Side-chain swaps in an antibody Fv against a DUF1249 protein

The target was a DUF1249 domain-containing protein from Betaproteobacteria.

Target sequence: MNPNLFHRLYQRLSDLVPDLANVTLGSTFFAPPRIAGDMSIYCSVSSVQDGVIELEMAHDQVVKGEEQPAPWMVFRVDVVNQQAELLAVQDEWRYEVVYSEDNRANPRRIPMNLFAVNWLTIMLNLHSVFQPVAAPALTLA

Starting Fv, numbered sequentially along each chain: VH: QITLKESGPTLVKPTQTLTLTCTVSGFTLSIMAVHWIRQPPGKALEWLGVIRFDGKTIYNAAFMSRLTITKDNSKNQVVLTMNNMDPVDTATYYCARSSYSSNLLIYWGQGTLVTVSS VL: DIQMTQSPSSLSASVGDRVTITCKASQDIDNKLAWYQQKPGKAPKLLIYDASGRVTGVPDRFSGSGYGTDFTFTISSLQPEDIATYFCQQYDSSTVTFGQGTKLEIK

A model of the two together, with the target as the first chain:
Amino acid sequence: MNPNLFHRLYQRLSDLVPDLANVTLGSTFFAPPRIAGDMSIYCSVSSVQDGVIELEMAHDQVVKGEEQPAPWMVFRVDVVNQQAELLAVQDEWRYEVVYSEDNRANPRRIPMNLFAVNWLTIMLNLHSVFQPVAAPALTLA
Amino acid sequence: QITLKESGPTLVKPTQTLTLTCTVSGFTLSIMAVHWIRQPPGKALEWLGVIRFDGKTIYNAAFMSRLTITKDNSKNQVVLTMNNMDPVDTATYYCARSSYSSNLLIYWGQGTLVTVSS
Amino acid sequence: DIQMTQSPSSLSASVGDRVTITCKASQDIDNKLAWYQQKPGKAPKLLIYDASGRVTGVPDRFSGSGYGTDFTFTISSLQPEDIATYFCQQYDSSTVTFGQGTKLEIK
Repeated sequence: MNPNLFHRLYQRLSDLVPDLANVTLGSTFFAPPRIAGDMSIYCSVSSVQDGVIELEMAHDQVVKGEEQPAPWMVFRVDVVNQQAELLAVQDEWRYEVVYSEDNRANPRRIPMNLFAVNWLTIMLNLHSVFQPVAAPALTLA
Repeated sequence: QITLKESGPTLVKPTQTLTLTCTVSGFTLSIMAVHWIRQPPGKALEWLGVIRFDGKTIYNAAFMSRLTITKDNSKNQVVLTMNNMDPVDTATYYCARSSYSSNLLIYWGQGTLVTVSS
Repeated sequence: DIQMTQSPSSLSASVGDRVTITCKASQDIDNKLAWYQQKPGKAPKLLIYDASGRVTGVPDRFSGSGYGTDFTFTISSLQPEDIATYFCQQYDSSTVTFGQGTKLEIK
């Protein structure tokens, strides 16, 4: 069962992020929308440890005000096993974390990850693939 | 873009309480942890503590009797309070964000120098 | 707390030299060690993570190695812009500890 779900999540992330298996800490990408005026998505790599990558992903805030805060999400990506998992999400309506501090899984783990697969599928339909951004200065304000 | 910026007084008298604010942008405090670090002039960095996504704090044992870190997720602010300041507490104070899964300090504020003198 | 002992405390070298700095942890921290560069008046800049991983955009002359308790940071060919203080950080425990720092100067 859910090896397919987490593999599908990996596939979506791999379709969005060029050369996902070889990213390094501090890599930043963006995907412009296919329709001018829609939001862009930004993605940054905040951890790479032994074939496991941590990705942060968020939309730009939509100008027309507070009505469309982009979801902010954190993913864990296992390159060796080609699986990925949503670890946390926040948007205007919800805040959910998959694992507690003692590493016990939230009962909503599967629904959260199904949401992530569906969300990324929509993003792939609405956006170009991610393009690298010049390496960010990790100490800049 | 992820940023952190320290603000607060630059001069504090001995015995007074220091309050510094770290204002963050480009990430959410409800998910990511923020740390406070200081560096006395010409000396090593000293980690002060962290506030995590769930509001839990861990402090450096050397400072825990005088140190409080709090946050307001809706204001994107993390606040450092340090009681009973002494001239040896003169230092540049930084806030920094770690990765979600570790205490690796990736993004740093520019720092603010706090001088403790009469 | 995990203590980080860094050496040397200061170092003078010529442009083109190979520079080596070490950190030793008081207990096994696997590869959970980072190296930072700090220039005067600036915040630290992360260069190396997980003992040997180079942050995107960091020049190839900077490298790190080690596992367990003994870690090494190397600049293979020192450049004038590498004048800075370098220090290590462990992140294996719930607390964070830094090495004392190494001040690097050009002769």

All structures and binding effects described here were predicted by computation, and none was measured.

The first candidate carried heavy-chain p.Thr28Ser + light-chain p.Asn31Lys. Thr28, in CDR-H1, lay against target Trp72 and hydrogen-bonded to target Gln90, while Asn31, in CDR-L1, only grazed target Asp50. The pair ranked better and became the current lead. Ser28 kept the bond to Gln90, although heavy-chain Ser30 lost its own, and Lys31 formed a salt bridge with target Asp50. That charge pairing plausibly helped, but neither swap was tested alone.

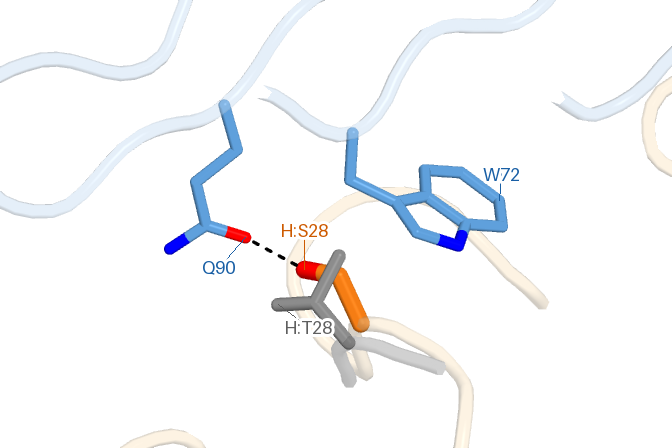
Heavy-chain p.Thr28Ser, with the old side chain in gray, the new one in orange, and target Trp72 and Gln90 in blue. Throughout, dashed lines are the polar contacts of just the one model drawn; some don't hold up in repeat predictions, and the text doesn't count them.

Next came heavy-chain p.Phe53Pro + p.Ser99Thr. Phe53, in CDR-H2, covered target Val97, Ser100 and Glu101, and Ser99, in CDR-H3, rested on target Ser46. The modelled interaction got weaker, so the lead was kept. Pro53 merely brushed target Tyr95, and Thr99 scarcely met target Ser46 and Glu54. Lost aromatic packing was a likely cost, though either swap could have contributed.

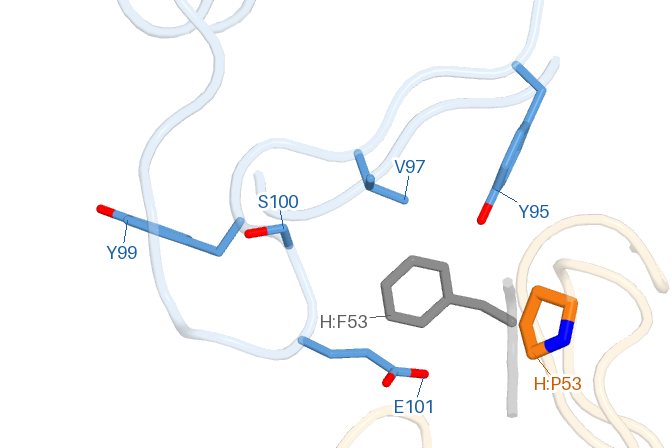
Heavy-chain p.Phe53Pro beside target Tyr95, Val97, Ser100 and Glu101.

Heavy-chain p.Arg52Ala + p.Asp54Tyr changed two CDR-H2 neighbors of target Glu101: Arg52 formed a salt bridge with it, whereas Asp54 placed a like charge close by. This candidate ranked far worse and was dropped. It could not be placed reliably on the target, leaving the missing positive charge and the added bulk as possible causes.

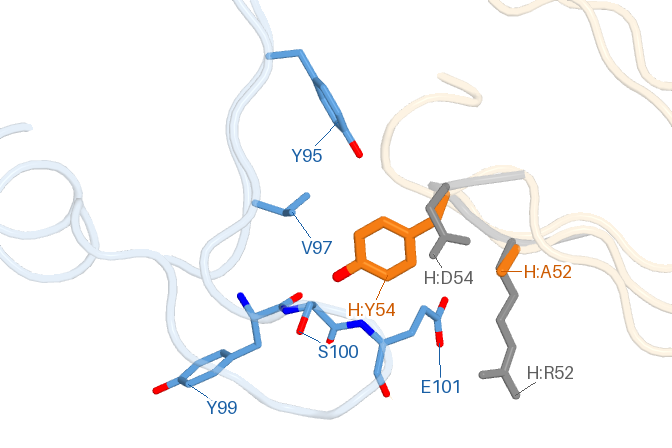
Heavy-chain p.Arg52Ala + p.Asp54Tyr, overlaid on the earlier pose near target Val97 and Glu101.

In heavy-chain p.Tyr107Ile + light-chain p.Asp50Asn, the original CDR-H3 tyrosine touched target Ala137 and Leu138. The CDR-L2 aspartate hydrogen-bonded to target Gln49 but sat near the like charge of target Asp50. By the model, the candidate was far less likely to bind, and it was set aside. No dependable complex emerged. Any relief of repulsion was apparently outweighed, though by which swap remained unclear.

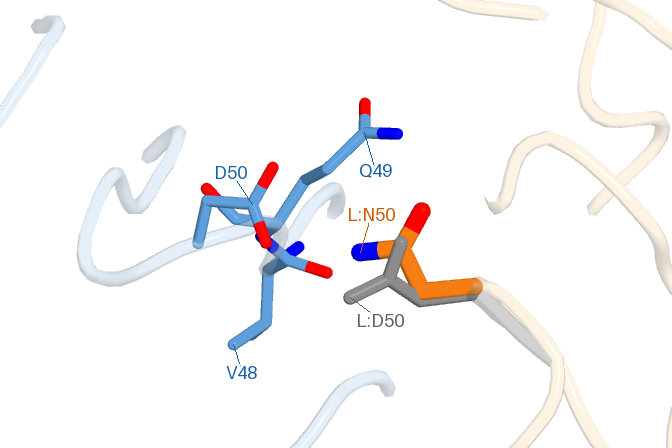
Light-chain p.Asp50Asn, overlaid on the earlier pose near target Val48, Gln49 and Asp50.

Heavy-chain p.Asp54Arg reversed the charge that lay against target Glu101. The result was a much poorer predicted binder, and the lead stood. Its position on the target was uncertain. Opposite charges should attract, so the long arginine may simply have fitted badly.

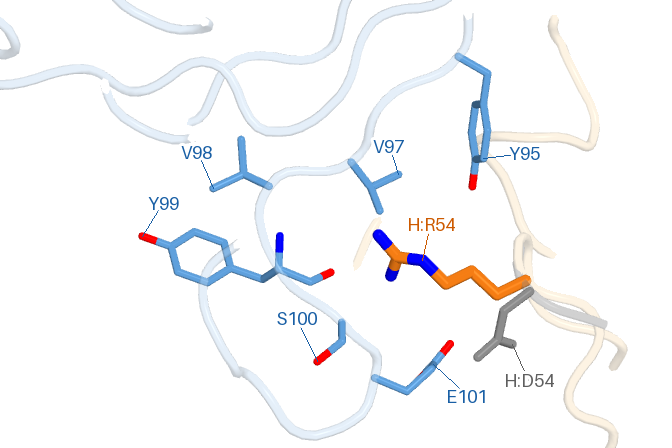
Heavy-chain p.Asp54Arg, overlaid on the earlier pose near target Tyr99, Ser100 and Glu101.

Heavy-chain p.Ser99His put a ring in place of the small side chain touching target Ser46. It ranked far worse and was discarded. The model settled on no clear binding arrangement. Limited room would explain this and would also fit the earlier candidate containing threonine here.

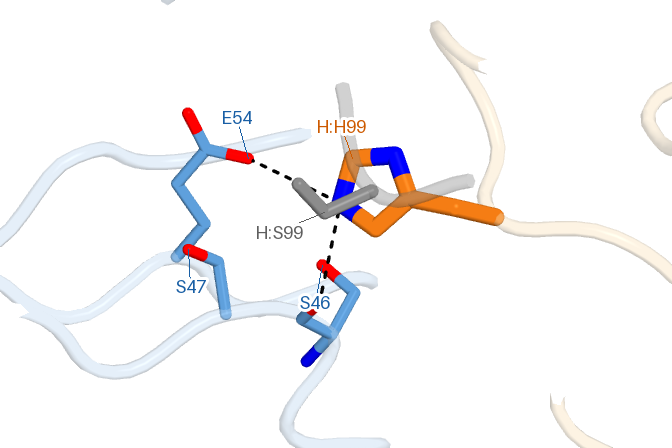
Heavy-chain p.Ser99His with target Ser46, Ser47 and Glu54.

Light-chain p.Lys32Arg exchanged one basic residue for another where CDR-L1 leaned on target Gln49. The modelled interaction was essentially unchanged, and Lys32 stayed. Arginine made only glancing contact with Gln49, and light-chain Asp50 lost its hydrogen bond to that residue, suggesting that these contacts mattered little.

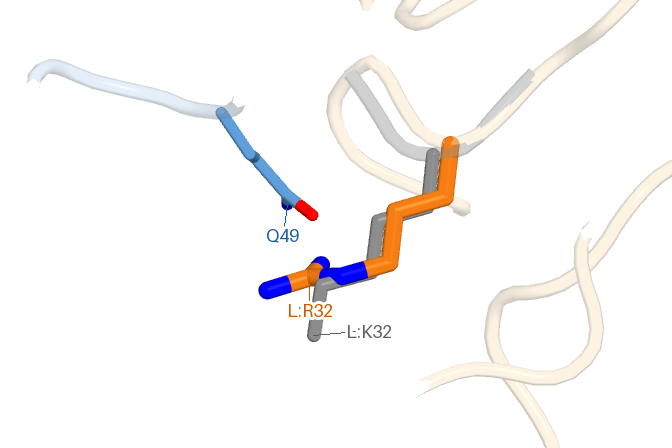
Light-chain p.Lys32Arg next to target Gln49.

Heavy-chain p.Tyr100Leu altered a CDR-H3 residue that nestled against target Glu54, Val74, Leu87 and Ala88 and made a backbone hydrogen bond to Glu54. The modelled interaction got much weaker, so tyrosine was retained. No trustworthy placement was found, but leucine probably could not span this largely hydrophobic strand surface as the ring had.

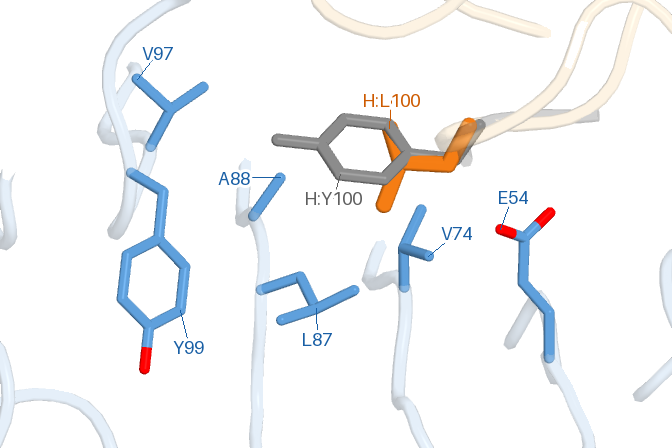
Heavy-chain p.Tyr100Leu, overlaid on the earlier pose near target Glu54, Val74, Leu87 and Ala88.

Heavy-chain p.Phe27Leu replaced a CDR-H1 ring that had touched target Trp72 in the starting complex. This candidate ranked far worse than the current lead and was not kept. With its binding geometry unresolved, the cause could only be inferred: the ring may have supported either that contact or the shape of the loop.

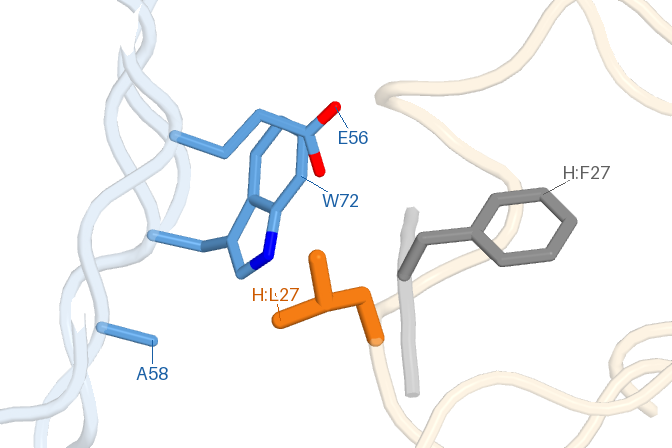
Heavy-chain p.Phe27Leu, overlaid on the earlier pose near target Glu56, Ala58 and Trp72.

Heavy-chain p.Asp54Ser exchanged the acid beside target Glu101 for a small neutral residue. By the model, this candidate was more likely to bind, and it became the current lead. Ser54 stayed in contact with Glu101 and hydrogen-bonded to it. Serine probably removed the repulsion without bringing the bulk of arginine or tyrosine.

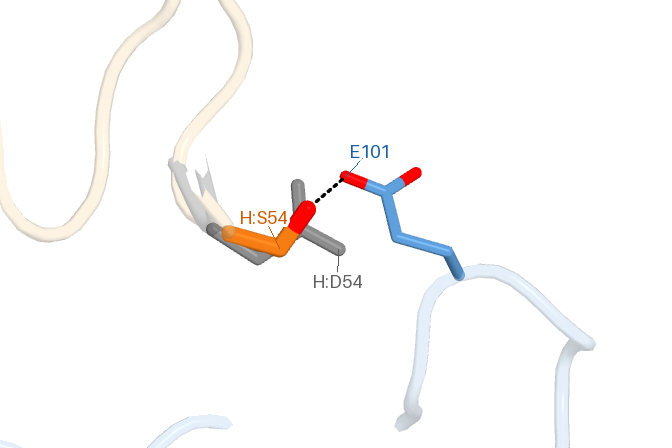
Heavy-chain p.Asp54Ser facing target Glu101.

Heavy-chain p.Ser101Tyr enlarged a CDR-H3 residue that hydrogen-bonded to target Glu54 through both backbone and side chain. A far poorer predicted binder resulted, leaving the lead in place. The complex could not be modelled with confidence, perhaps because the ring crowded the loop away from Glu54.

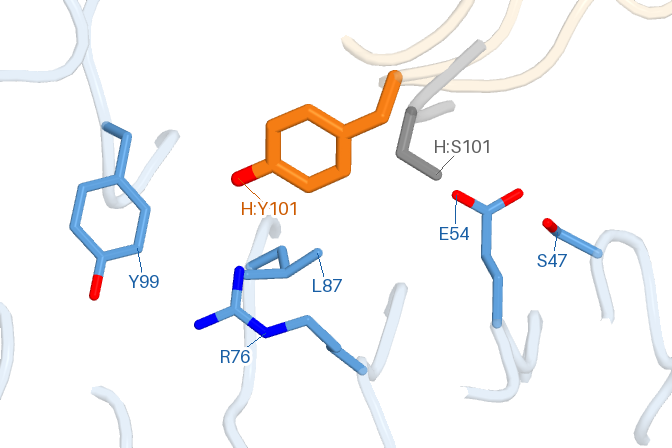
Heavy-chain p.Ser101Tyr, overlaid on the earlier pose near target Glu54, Arg76 and Leu87.

Heavy-chain p.Ser30Asn lengthened a CDR-H1 side chain lying against target Tyr95. The modelled interaction got stronger, and this candidate took over as the current lead. Asn30 kept the Tyr95 contact and added a hydrogen bond to target Gln90, while light-chain Thr56 gained contact with target Pro136. The amide's longer reach likely restored the bond that serine had lost.

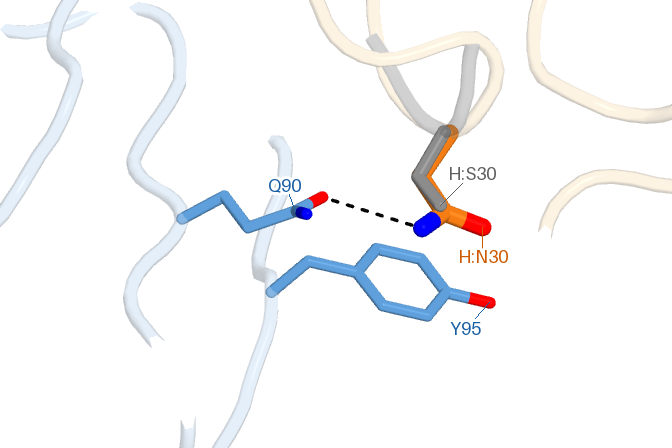
Heavy-chain p.Ser30Asn with target Gln90 and Tyr95.

Heavy-chain p.Ile31Leu moved the branch point of a CDR-H1 side chain seated among target Trp72, Ala88, Val89 and Gln90. It ranked worse and was not adopted. Leucine still met Trp72 and Ala88 but traded Val89 and Gln90 for target Tyr95. Heavy-chain Met32 also lost touch with target Trp72, and heavy-chain Phe53 with target Ser100. Shape therefore seemed to matter here as well as hydrophobicity.

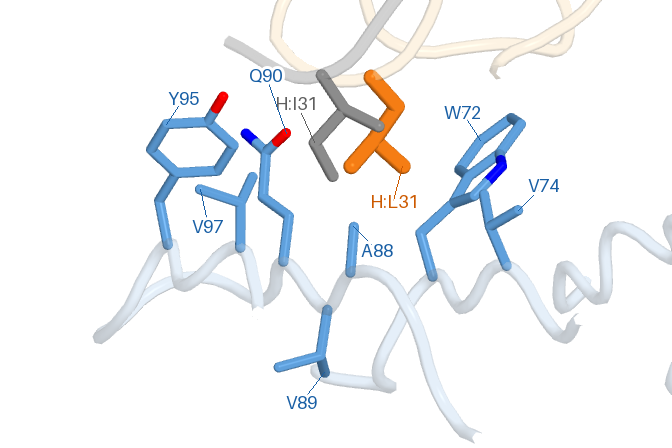
Heavy-chain p.Ile31Leu among target Trp72, Ala88, Val89, Gln90 and Tyr95.

Heavy-chain p.Arg52Tyr substituted an aromatic ring for the salt-bridge partner of target Glu101. The model judged binding less likely, and arginine stayed. Tyr52 still lay against Glu101, and heavy-chain Ser54 exchanged its packing there for a backbone hydrogen bond. Neither appeared to make up for the lost charge pair.

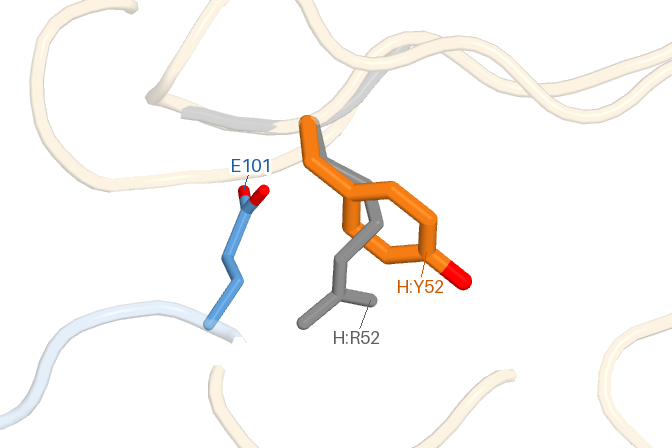
Heavy-chain p.Arg52Tyr beside target Glu101.

Heavy-chain p.Ile31Leu + p.Arg52Pro changed both the residue seated by target Trp72 and Val89 and the one paired with target Glu101. The combination ranked far worse and was rejected. Leu31 again lost Val89, Pro52 made no lasting target contact, and heavy-chain Lys56 came away from Glu101. Because the leucine alone had cost less, proline probably deepened the loss by removing the salt bridge and perhaps distorting CDR-H2.

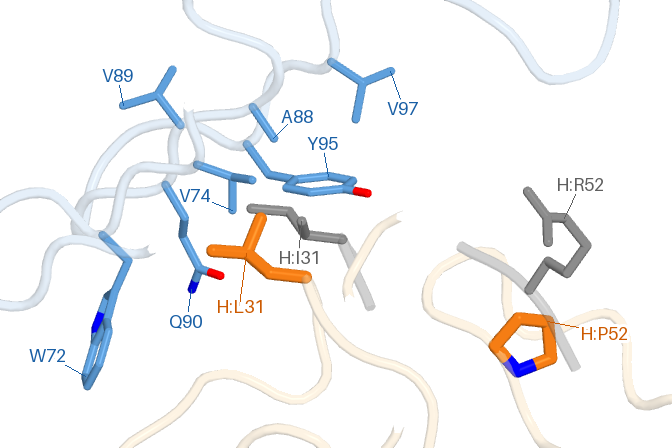
Heavy-chain p.Ile31Leu + p.Arg52Pro with target Trp72, Ala88, Val89, Gln90 and Tyr95.

Heavy-chain p.Phe53Pro + p.Tyr107Met replaced the ring over target Val97, Ser100 and Glu101 and the ring against target Leu138. This was a poorer predicted binder, so the lead held. Met107 preserved the Leu138 contact, but Pro53 hardly reached Glu101, and heavy-chain Ser54 and Lys56 lost their packing there. Suspicion again fell on proline, although it was never tested alone.

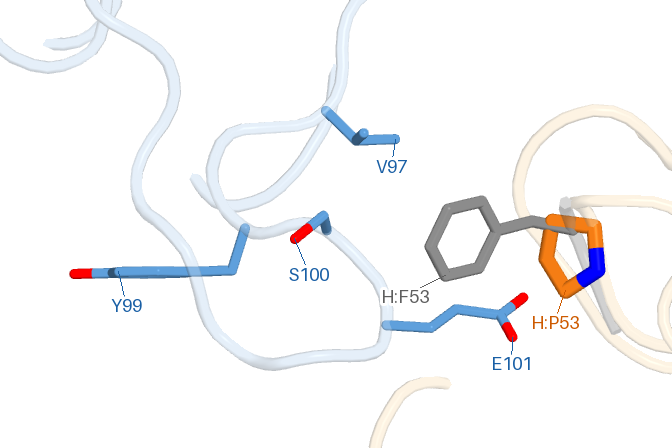
Heavy-chain p.Phe53Pro near target Val97, Tyr99, Ser100 and Glu101.

Heavy-chain p.Ser101Asp introduced an acid where serine hydrogen-bonded to target Glu54. It ranked about level with the current lead, which was kept. Asp101 preserved the backbone bond and gained a salt bridge with target Arg76, but gave up the side-chain bond and brought a like charge near Glu54. These effects plausibly cancelled.

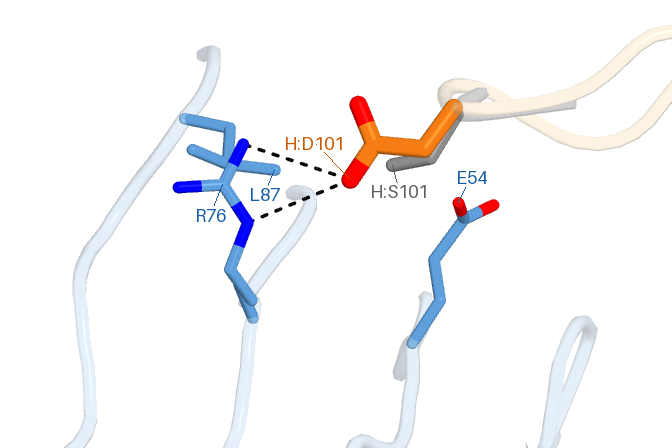
Heavy-chain p.Ser101Asp with target Glu54, Arg76 and Leu87.

The best design overall carried heavy-chain p.Thr28Ser + p.Ser30Asn + p.Asp54Ser and light-chain p.Asn31Lys. It ranked far better than the starting Fv, and its interface was predicted with confidence.

Final Fv: VH: QITLKESGPTLVKPTQTLTLTCTVSGFSLNIMAVHWIRQPPGKALEWLGVIRFSGKTIYNAAFMSRLTITKDNSKNQVVLTMNNMDPVDTATYYCARSSYSSNLLIYWGQGTLVTVSS VL: DIQMTQSPSSLSASVGDRVTITCKASQDIDKKLAWYQQKPGKAPKLLIYDASGRVTGVPDRFSGSGYGTDFTFTISSLQPEDIATYFCQQYDSSTVTFGQGTKLEIK

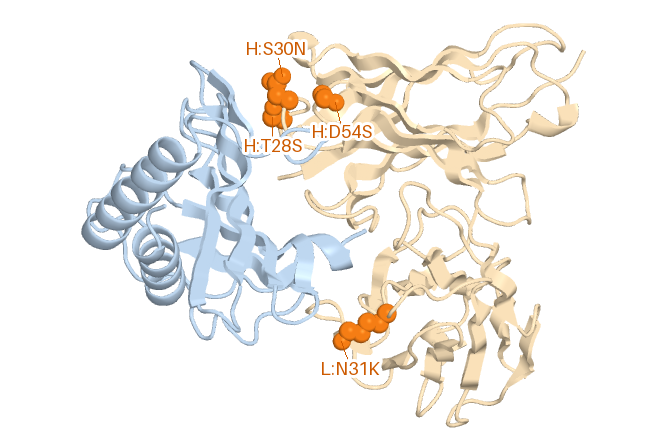
The whole final complex, with the target in pale blue, the Fv in pale orange and the side chains that differ from the start as orange spheres.

The predictions favored a binder that covered the target's strands with well-fitted hydrophobic side chains: heavy-chain Ile31 on target Trp72, Ala88 and Val89, heavy-chain Tyr100 on target Val74 and Leu87, and probably heavy-chain Phe53 on target Val97. Target Glu101 was best met by a positive arginine at heavy-chain 52 and a small neutral hydrogen-bonding residue at 54, and target Gln90 by the polar heavy-chain Ser28 and Asn30. Light-chain Lys31 complemented target Asp50, while light-chain Tyr49, Val55 and Thr56 held the region around target Leu25 but were never varied.

The predictions disfavored leucine at heavy-chain 27, 31 and 100, loss of the charge at 52, and large side chains at 54, 99 and 101. Every candidate with proline in CDR-H2 also ranked worse, though always alongside another swap. Complementary charge appeared useful only where the side chain fitted and met no like charge nearby.